# Side-chain changes in a minibinder against a Reinekea thioredoxin

The target is a Reinekea protein annotated as thiol-disulfide isomerase and thioredoxin: MRLFLYHTLGCHLCELAEAAVQQVLDAASFIEPLQVEKIDIALDEQLLARYGETIPVIRLEHADEILGWPFEPSMVAAYLSANRAGQS

The starting design is an 89-residue minibinder: MRLTRRERRLIRRWVRRLAEKWRRRFGIPRRIGRLFLRIAVPIVIREMEEEQRRRGRRLRRREFRRLAMRLAISILSGFVDVWLRLRRR

Structure prediction before any mutation:
Amino acid sequence: MRLFLYHTLGCHLCELAEAAVQQVLDAASFIEPLQVEKIDIALDEQLLARYGETIPVIRLEHADEILGWPFEPSMVAAYLSANRAGQS
Amino acid sequence: MRLTRRERRLIRRWVRRLAEKWRRRFGIPRRIGRLFLRIAVPIVIREMEEEQRRRGRRLRRREFRRLAMRLAISILSGFVDVWLRLRRR
Repeated sequence: MRLFLYHTLGCHLCELAEAAVQQVLDAASFIEPLQVEKIDIALDEQLLARYGETIPVIRLEHADEILGWPFEPSMVAAYLSANRAGQS
Repeated sequence: MRLTRRERRLIRRWVRRLAEKWRRRFGIPRRIGRLFLRIAVPIVIREMEEEQRRRGRRLRRREFRRLAMRLAISILSGFVDVWLRLRRR
């Protein structure tokens, strides 16, 4: 299962978001591994239009809900708990 | 290679729009937002001109918008990061 991080190179807030995500992943025991995939929105006009003003954003693969900055590690954990338990 | 007047106007519009959205998003006072904008626009323009020099050609329309927005996000996110650090205790 993948967790998408929508970012772009040089984005300072995106670095903070990645750190918060990594802190949660480092502290947690997961039955199924979660892999972070960074998606550079500047490479795609549709992604830039969608996320350019709200970056950084995380979204679980197949989840309907996104979580946008600002967020702290506890909010990331809550987001993952709420959305990872969903039916496939 | 210098940007045209039209190109500089587009950059100012895009950076202003992003700066205003992020000013509201992060609760930044108007005077600080104006300072961020005043600093960011010349930097984006200069970096765009340097990129054209590195490539030896003008940027295509899609390249132009994408690079301008990446630079705007990079610069403004740095200002916002500093602002958020100054507001923490």

Two binder helices meet the site. Helix 1 lies against target Glu53, Thr54, Ile55, Leu13 and Trp69. Helix 3 runs from target Glu45 and Leu48 to the target segment spanning Thr8 to Leu13. All structures and shifts in binding described here come from computation, not measurement.

Each mutant is made from, and compared with, the working design, meaning the best sequence so far. Residues belong to the binder unless assigned to the target.

## p.Arg66Tyr

Predicted affinity for p.Arg66Tyr is severely compromised. Arg66 forms a salt bridge with target Glu45 and rests against target Leu48. Tyrosine still touches the glutamate but loses both interactions, and Trp22 parts from target Ile55. A long, positive side chain seems better suited here.

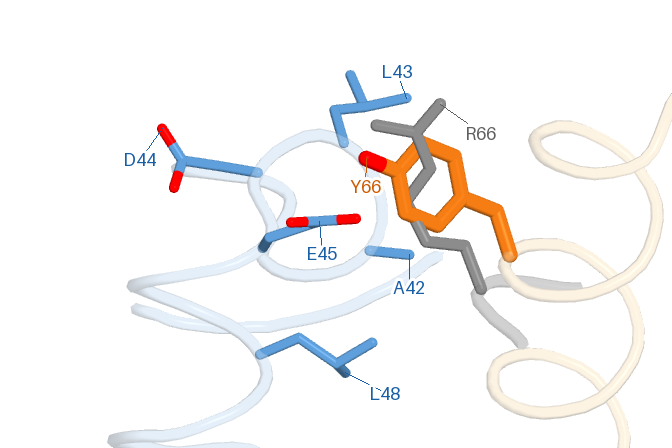
p.Arg66Tyr with target Ala42 to Glu45 and Leu48; in close-ups the old side chain is gray, the new one orange and the target's residues blue. Only one of the repeated predictions is pictured each time, with dashes for its possible hydrogen bonds; the text goes by what most predictions agree on, which may be fewer bonds.

## p.Arg70Phe

Benchmarked against the working design, p.Arg70Phe ranks far lower for predicted binding. Arg70 hydrogen-bonds to target Thr8, pairs with target Asp40 and lies against target Leu9 and Ala42. The mutant cannot be placed reliably, so it is only an inference that a rigid, uncharged ring suits this partly polar patch poorly.

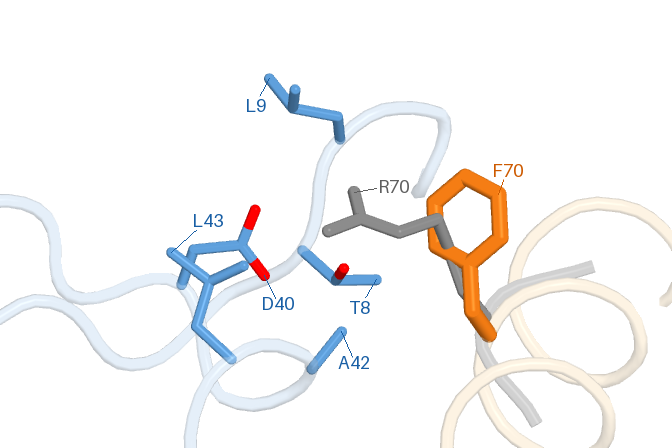
p.Arg70Phe with target Thr8, Leu9, Asp40, Ala42 and Leu43.

## p.Phe26Tyr

Predicted affinity for p.Phe26Tyr goes down sharply. The ring keeps target Leu13 and Trp69 and adds target Pro70. However, Arg25 loses its hold on target Thr54, and Trp22 trades target Ile55 for Leu13. Accommodating one hydroxyl apparently disturbs the neighboring side chains.

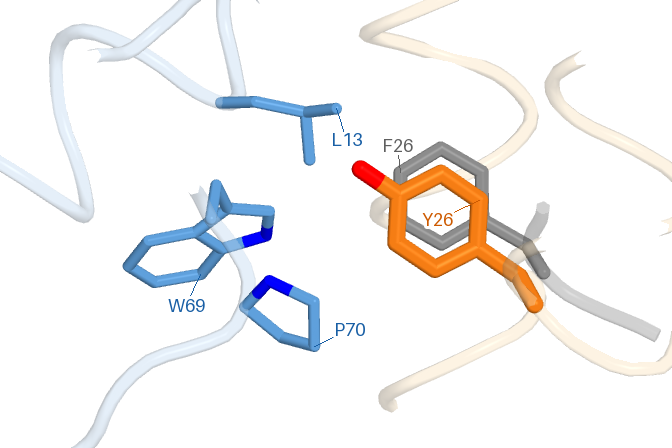
p.Phe26Tyr with target Leu13, Trp69 and Pro70.

## p.Arg25Met

The p.Arg25Met mutant is expected to bind the target far worse. Arg25 hydrogen-bonds to the target backbone at Glu53, Thr54, Ile55 and Trp69. Methionine offers length but no side-chain donors, which probably explains why no dependable binding mode emerges.

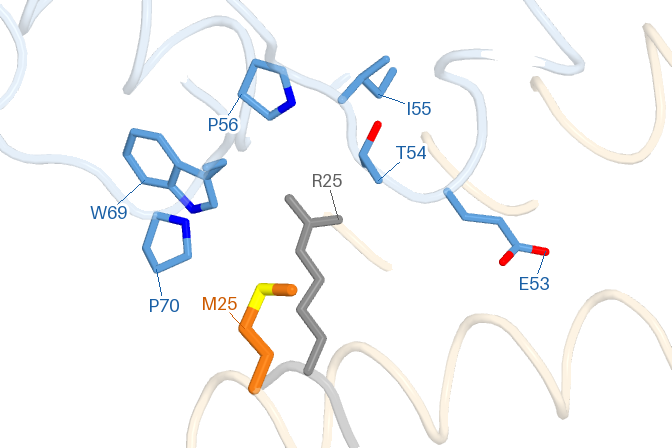
p.Arg25Met with target Glu53 to Pro56, Trp69 and Pro70.

## p.Phe26Leu/p.Ile28Val/p.Ser74Ala/p.Asp81Val

Modelled affinity for p.Phe26Leu/p.Ile28Val/p.Ser74Ala/p.Asp81Val is heavily compromised. Leu26 touches target Pro70 instead of Leu13 and Trp69, and Arg25 loses its bond to target Ile55. Ala74 cannot hydrogen-bond to target Gly10, Val81 stays on target His12, and loop position 28 makes no lasting contact either way. The missing ring is a plausible cause, but no change is isolated.

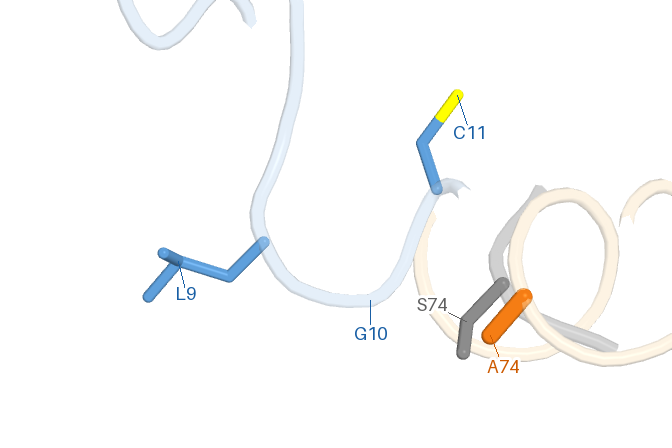
p.Ser74Ala with target Leu9, Gly10 and Cys11.

## p.Arg17Leu

Set against the working design, p.Arg17Leu ranks lower for computed binding. The salt bridge to target Glu53 disappears, and leucine finds no lasting partner. The penalty is smaller than the preceding ones, perhaps because Lys21 also pairs with that glutamate.

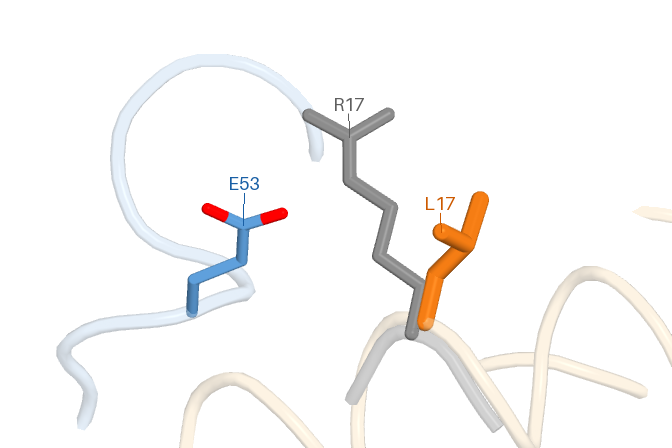
p.Arg17Leu with target Glu53.

## p.Arg62Phe/p.Arg65Glu/p.Arg70Tyr/p.Ser77Asp

Predicted affinity for p.Arg62Phe/p.Arg65Glu/p.Arg70Tyr/p.Ser77Asp falls steeply, and the placement is uncertain. The changes remove the arginines that pair with target Glu45 and Asp40 and bring two carboxylates toward an acidic surface. Repulsion is a reasonable explanation, although the loss cannot be apportioned.

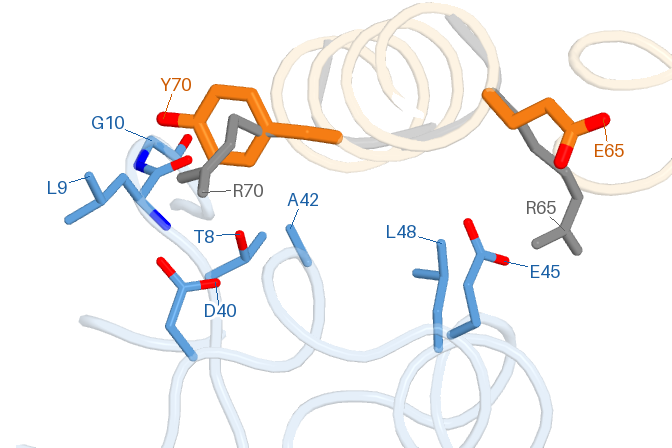
p.Arg70Tyr and p.Arg65Glu, overlaid on the working design's pose, with target Thr8 to Gly10, Asp40, Ala42, Glu45 and Leu48.

## p.Ser77Ile

With p.Ser77Ile, the design is expected to bind far more weakly. Ser77 nestles against target Cys11, His12 and Leu13 and hydrogen-bonds to the histidine's backbone. The mutant has no trustworthy position on the target; isoleucine lacks the hydroxyl and is probably too bulky.

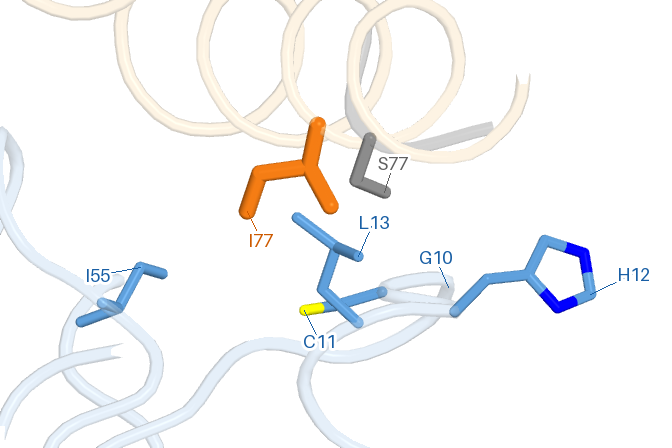
p.Ser77Ile with target Gly10 to Leu13 and Ile55.

## p.Arg25Glu/p.Phe26Leu/p.Arg66Glu/p.Arg70Met

Computed affinity for p.Arg25Glu/p.Phe26Leu/p.Arg66Glu/p.Arg70Met is badly compromised, with no well-defined complex. Each position has already proved sensitive alone. Glu25 cannot replace arginine as a donor to the target backbone, and Glu66 would presumably repel target Glu45.

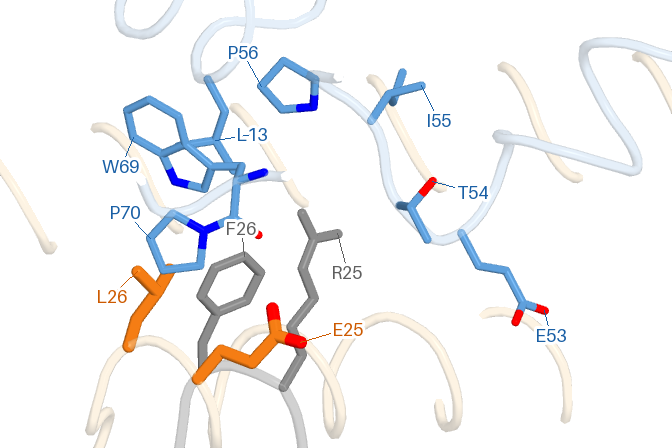
p.Arg25Glu and p.Phe26Leu with target Leu13, Glu53 to Pro56, Trp69 and Pro70.

## p.Arg65Tyr

Benchmarked against the working design, p.Arg65Tyr ranks higher for predicted binding. A salt bridge to target Glu45 gives way to packing against both target Glu45 and Leu48. Covering the leucine with a ring may outweigh the lost charge pair, even though Arg70 also gives up its hydrogen bond to target Thr8 and its contact with target Leu9. This mutant replaces the starting sequence as the working design.

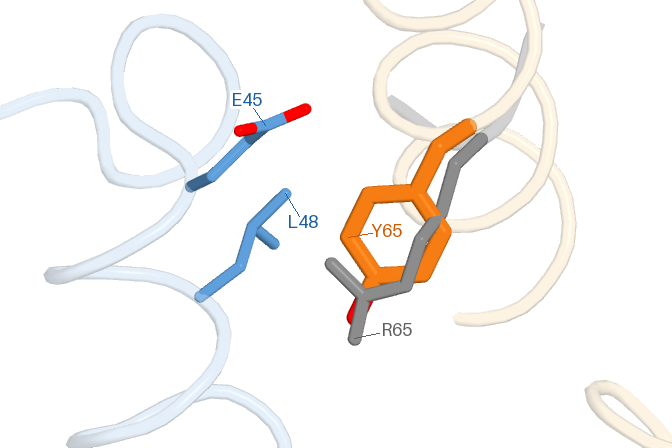
p.Arg65Tyr with target Glu45 and Leu48.

## p.Arg62Ser/p.Ser74Ala/p.Asp81Val/p.Arg88Ala

Predicted affinity for p.Arg62Ser/p.Ser74Ala/p.Asp81Val/p.Arg88Ala goes up. Ser62 hydrogen-bonds to target Glu45 in place of a salt bridge, and Ala74 rests on target Gly10 without serine's hydrogen bond. Val81 settles against target His12, which aspartate only grazes in the working design, while position 88 stays clear of the target. Elsewhere, Trp22 gains target Leu13 and Arg66 gains target Asp44.

Closer nonpolar packing may contribute, but no single change can be credited. Ala74 and Val81 also occur in the earlier mutant with p.Phe26Leu/p.Ile28Val, which casts suspicion on that pair, though the backgrounds differ. All four changes join Tyr65 in the working design.

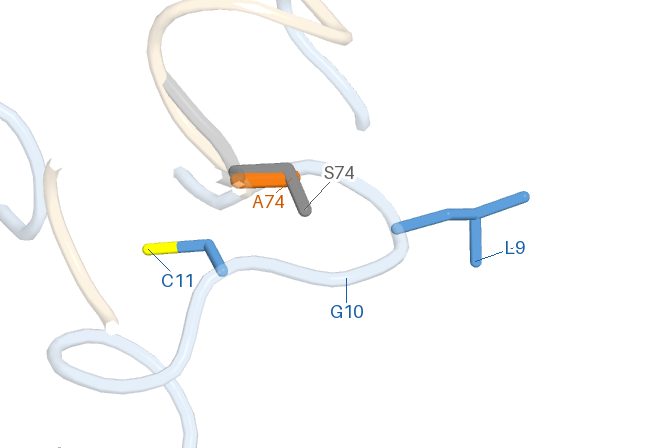
p.Ser74Ala beside target Leu9, Gly10 and Cys11.

## p.Arg17Leu/p.Arg25His/p.Ser62Tyr/p.Arg70Leu

The p.Arg17Leu/p.Arg25His/p.Ser62Tyr/p.Arg70Leu mutant is expected to bind much worse and cannot be positioned with confidence. Leu17 cannot pair with target Glu53, and histidine is probably too short to span the backbone sites that Arg25 reaches. The other two changes may add to the loss.

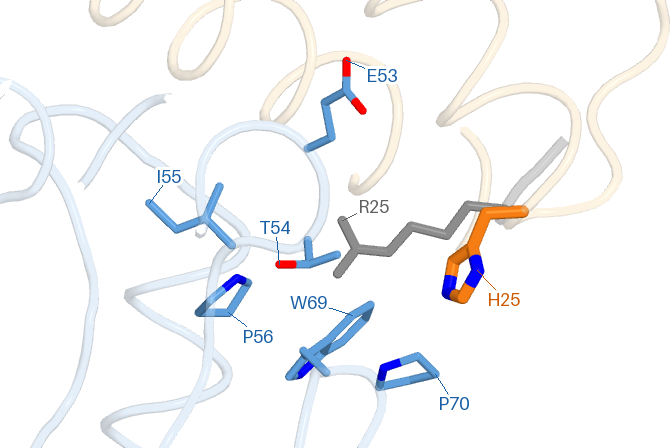
p.Arg25His, overlaid on the working design's pose, with target Glu53 to Pro56, Trp69 and Pro70.

## p.Arg61Met/p.Tyr65Gln/p.Ala74Phe/p.Leu84Ile

Modelled affinity for p.Arg61Met/p.Tyr65Gln/p.Ala74Phe/p.Leu84Ile is greatly compromised. Gln65 only brushes target Leu48, and Arg66 loses packing against target Asp44 and Glu45. Phe74 reaches target His12 as well as Gly10, Ile84 keeps leucine's contact with target Trp69, and Met61 has no stable partner. Thinner packing around position 65 or excess bulk at 74 could be responsible.

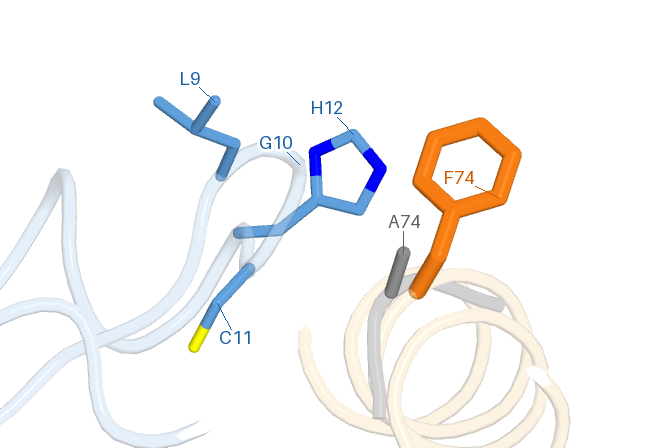
p.Ala74Phe with target Leu9 to His12.

## p.Lys21Ile/p.Met69Ile/p.Arg70Gln/p.Val80Leu

Compared with the working design, p.Lys21Ile/p.Met69Ile/p.Arg70Gln/p.Val80Leu ranks far lower for computed binding. Positions 21, 69 and 80 keep target Glu53, Leu48 and Leu13, respectively. Gln70 retains target Thr8 and Ala42 and even hydrogen-bonds to the threonine. The contacts do not explain the result, though removing two positive charges may matter.

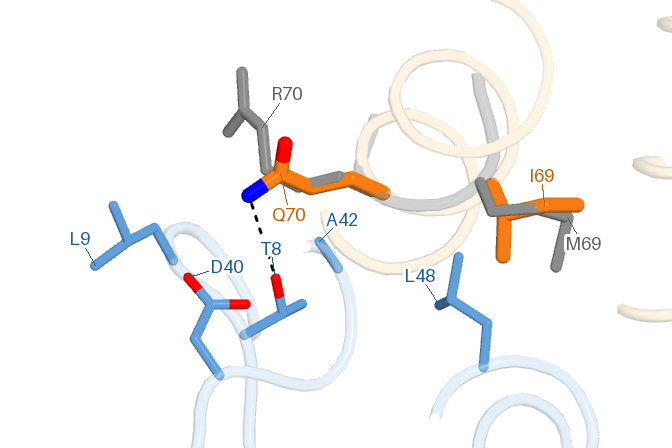
p.Arg70Gln and p.Met69Ile with target Thr8, Leu9, Asp40, Ala42 and Leu48.

## p.Leu18Val/p.Lys21Val/p.Phe26Tyr/p.Ile73Leu

Predicted affinity for p.Leu18Val/p.Lys21Val/p.Phe26Tyr/p.Ile73Leu drops sharply. Val18 scarcely reaches target Glu53, Val21 stays against it, and Leu73 exchanges target Cys11 for Gly52. Tyr26 again adds target Pro70, while Arg25 loses backbone bonds to target Thr54 and Ile55. The resemblance to p.Phe26Tyr alone suggests a shared cause without clearing the other changes.

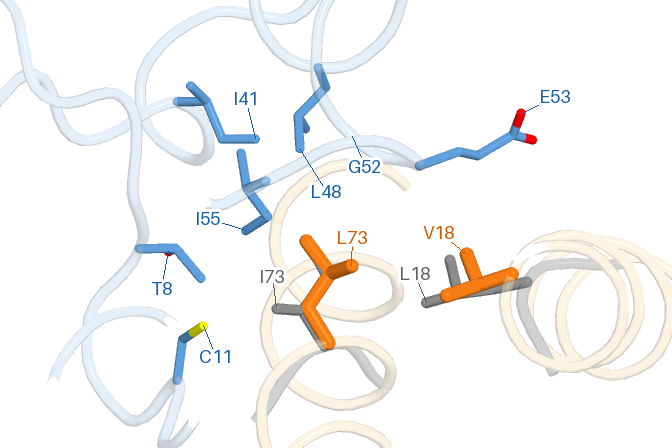
p.Ile73Leu and p.Leu18Val with target Thr8, Cys11, Gly52, Glu53 and Ile55.

## p.Arg25Glu/p.Tyr65Ile/p.Ile73Leu/p.Val81Ala

For p.Arg25Glu/p.Tyr65Ile/p.Ile73Leu/p.Val81Ala, the expectation is far weaker binding, and no reliable complex is obtained. Glu25 would face target backbone oxygens with a negative charge, a likely liability. Smaller side chains at 65 and 81 may also cover target Leu48 and His12 less well.

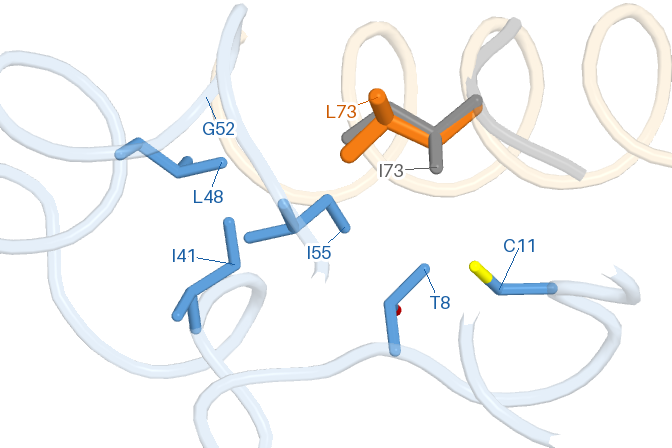
p.Ile73Leu with target Thr8, Cys11, Ile41, Leu48, Gly52 and Ile55.

## p.Arg25Ile

Computed affinity for p.Arg25Ile is severely compromised. Isoleucine touches target Pro70 but makes none of arginine's backbone hydrogen bonds, and Trp22 leaves target Ile55. Arg70 regains polar links to target Thr8 and Asp40, evidently without compensating. As with methionine, missing donors are the likely cause.

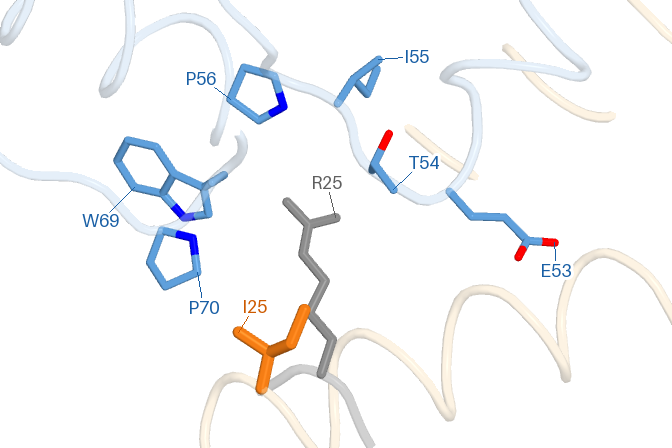
p.Arg25Ile with target Glu53 to Pro56, Trp69 and Pro70.

## The resulting design

The best design carries p.Arg62Ser/p.Arg65Tyr/p.Ser74Ala/p.Asp81Val/p.Arg88Ala, all in helix 3. Its predicted binding is far better than that of the start, and its interface is modelled with confidence.

Its sequence is: MRLTRRERRLIRRWVRRLAEKWRRRFGIPRRIGRLFLRIAVPIVIREMEEEQRRRGRRLRRSEFYRLAMRLAIAILSGFVVVWLRLRAR

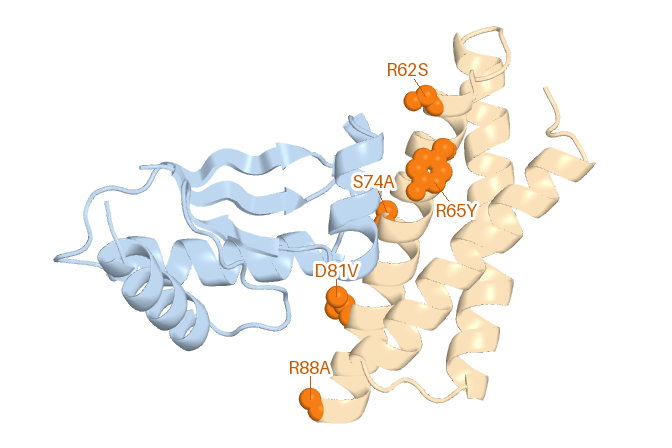
The whole final complex, with the target pale blue, the binder pale orange and side chains that differ from the start as orange spheres.

## What the target asks of a binder

On helix 1, the predictions favor Arg25 as a hydrogen-bond donor to the target backbone, with Trp22 and Phe26 covering target Leu13, Ile55 and Trp69. Arg17 adds a useful charge pair with target Glu53.

On helix 3, they favor arginine at 66 and 70 near the target's acidic stretch, a small hydroxyl-bearing residue at 77, and tyrosine at 65 against target Glu45 and Leu48. Ser62, Ala74, Val81 and Ala88 are supported only as a group. Met69, Ile73 and Val80 supply nonpolar contacts, but none is tested alone.

The predictions argue against replacing Arg25, adding a hydroxyl to Phe26, putting rings at 66 or 70, or enlarging Ser77. Less directly, they also disfavor new negative charge facing the target's acidic residues.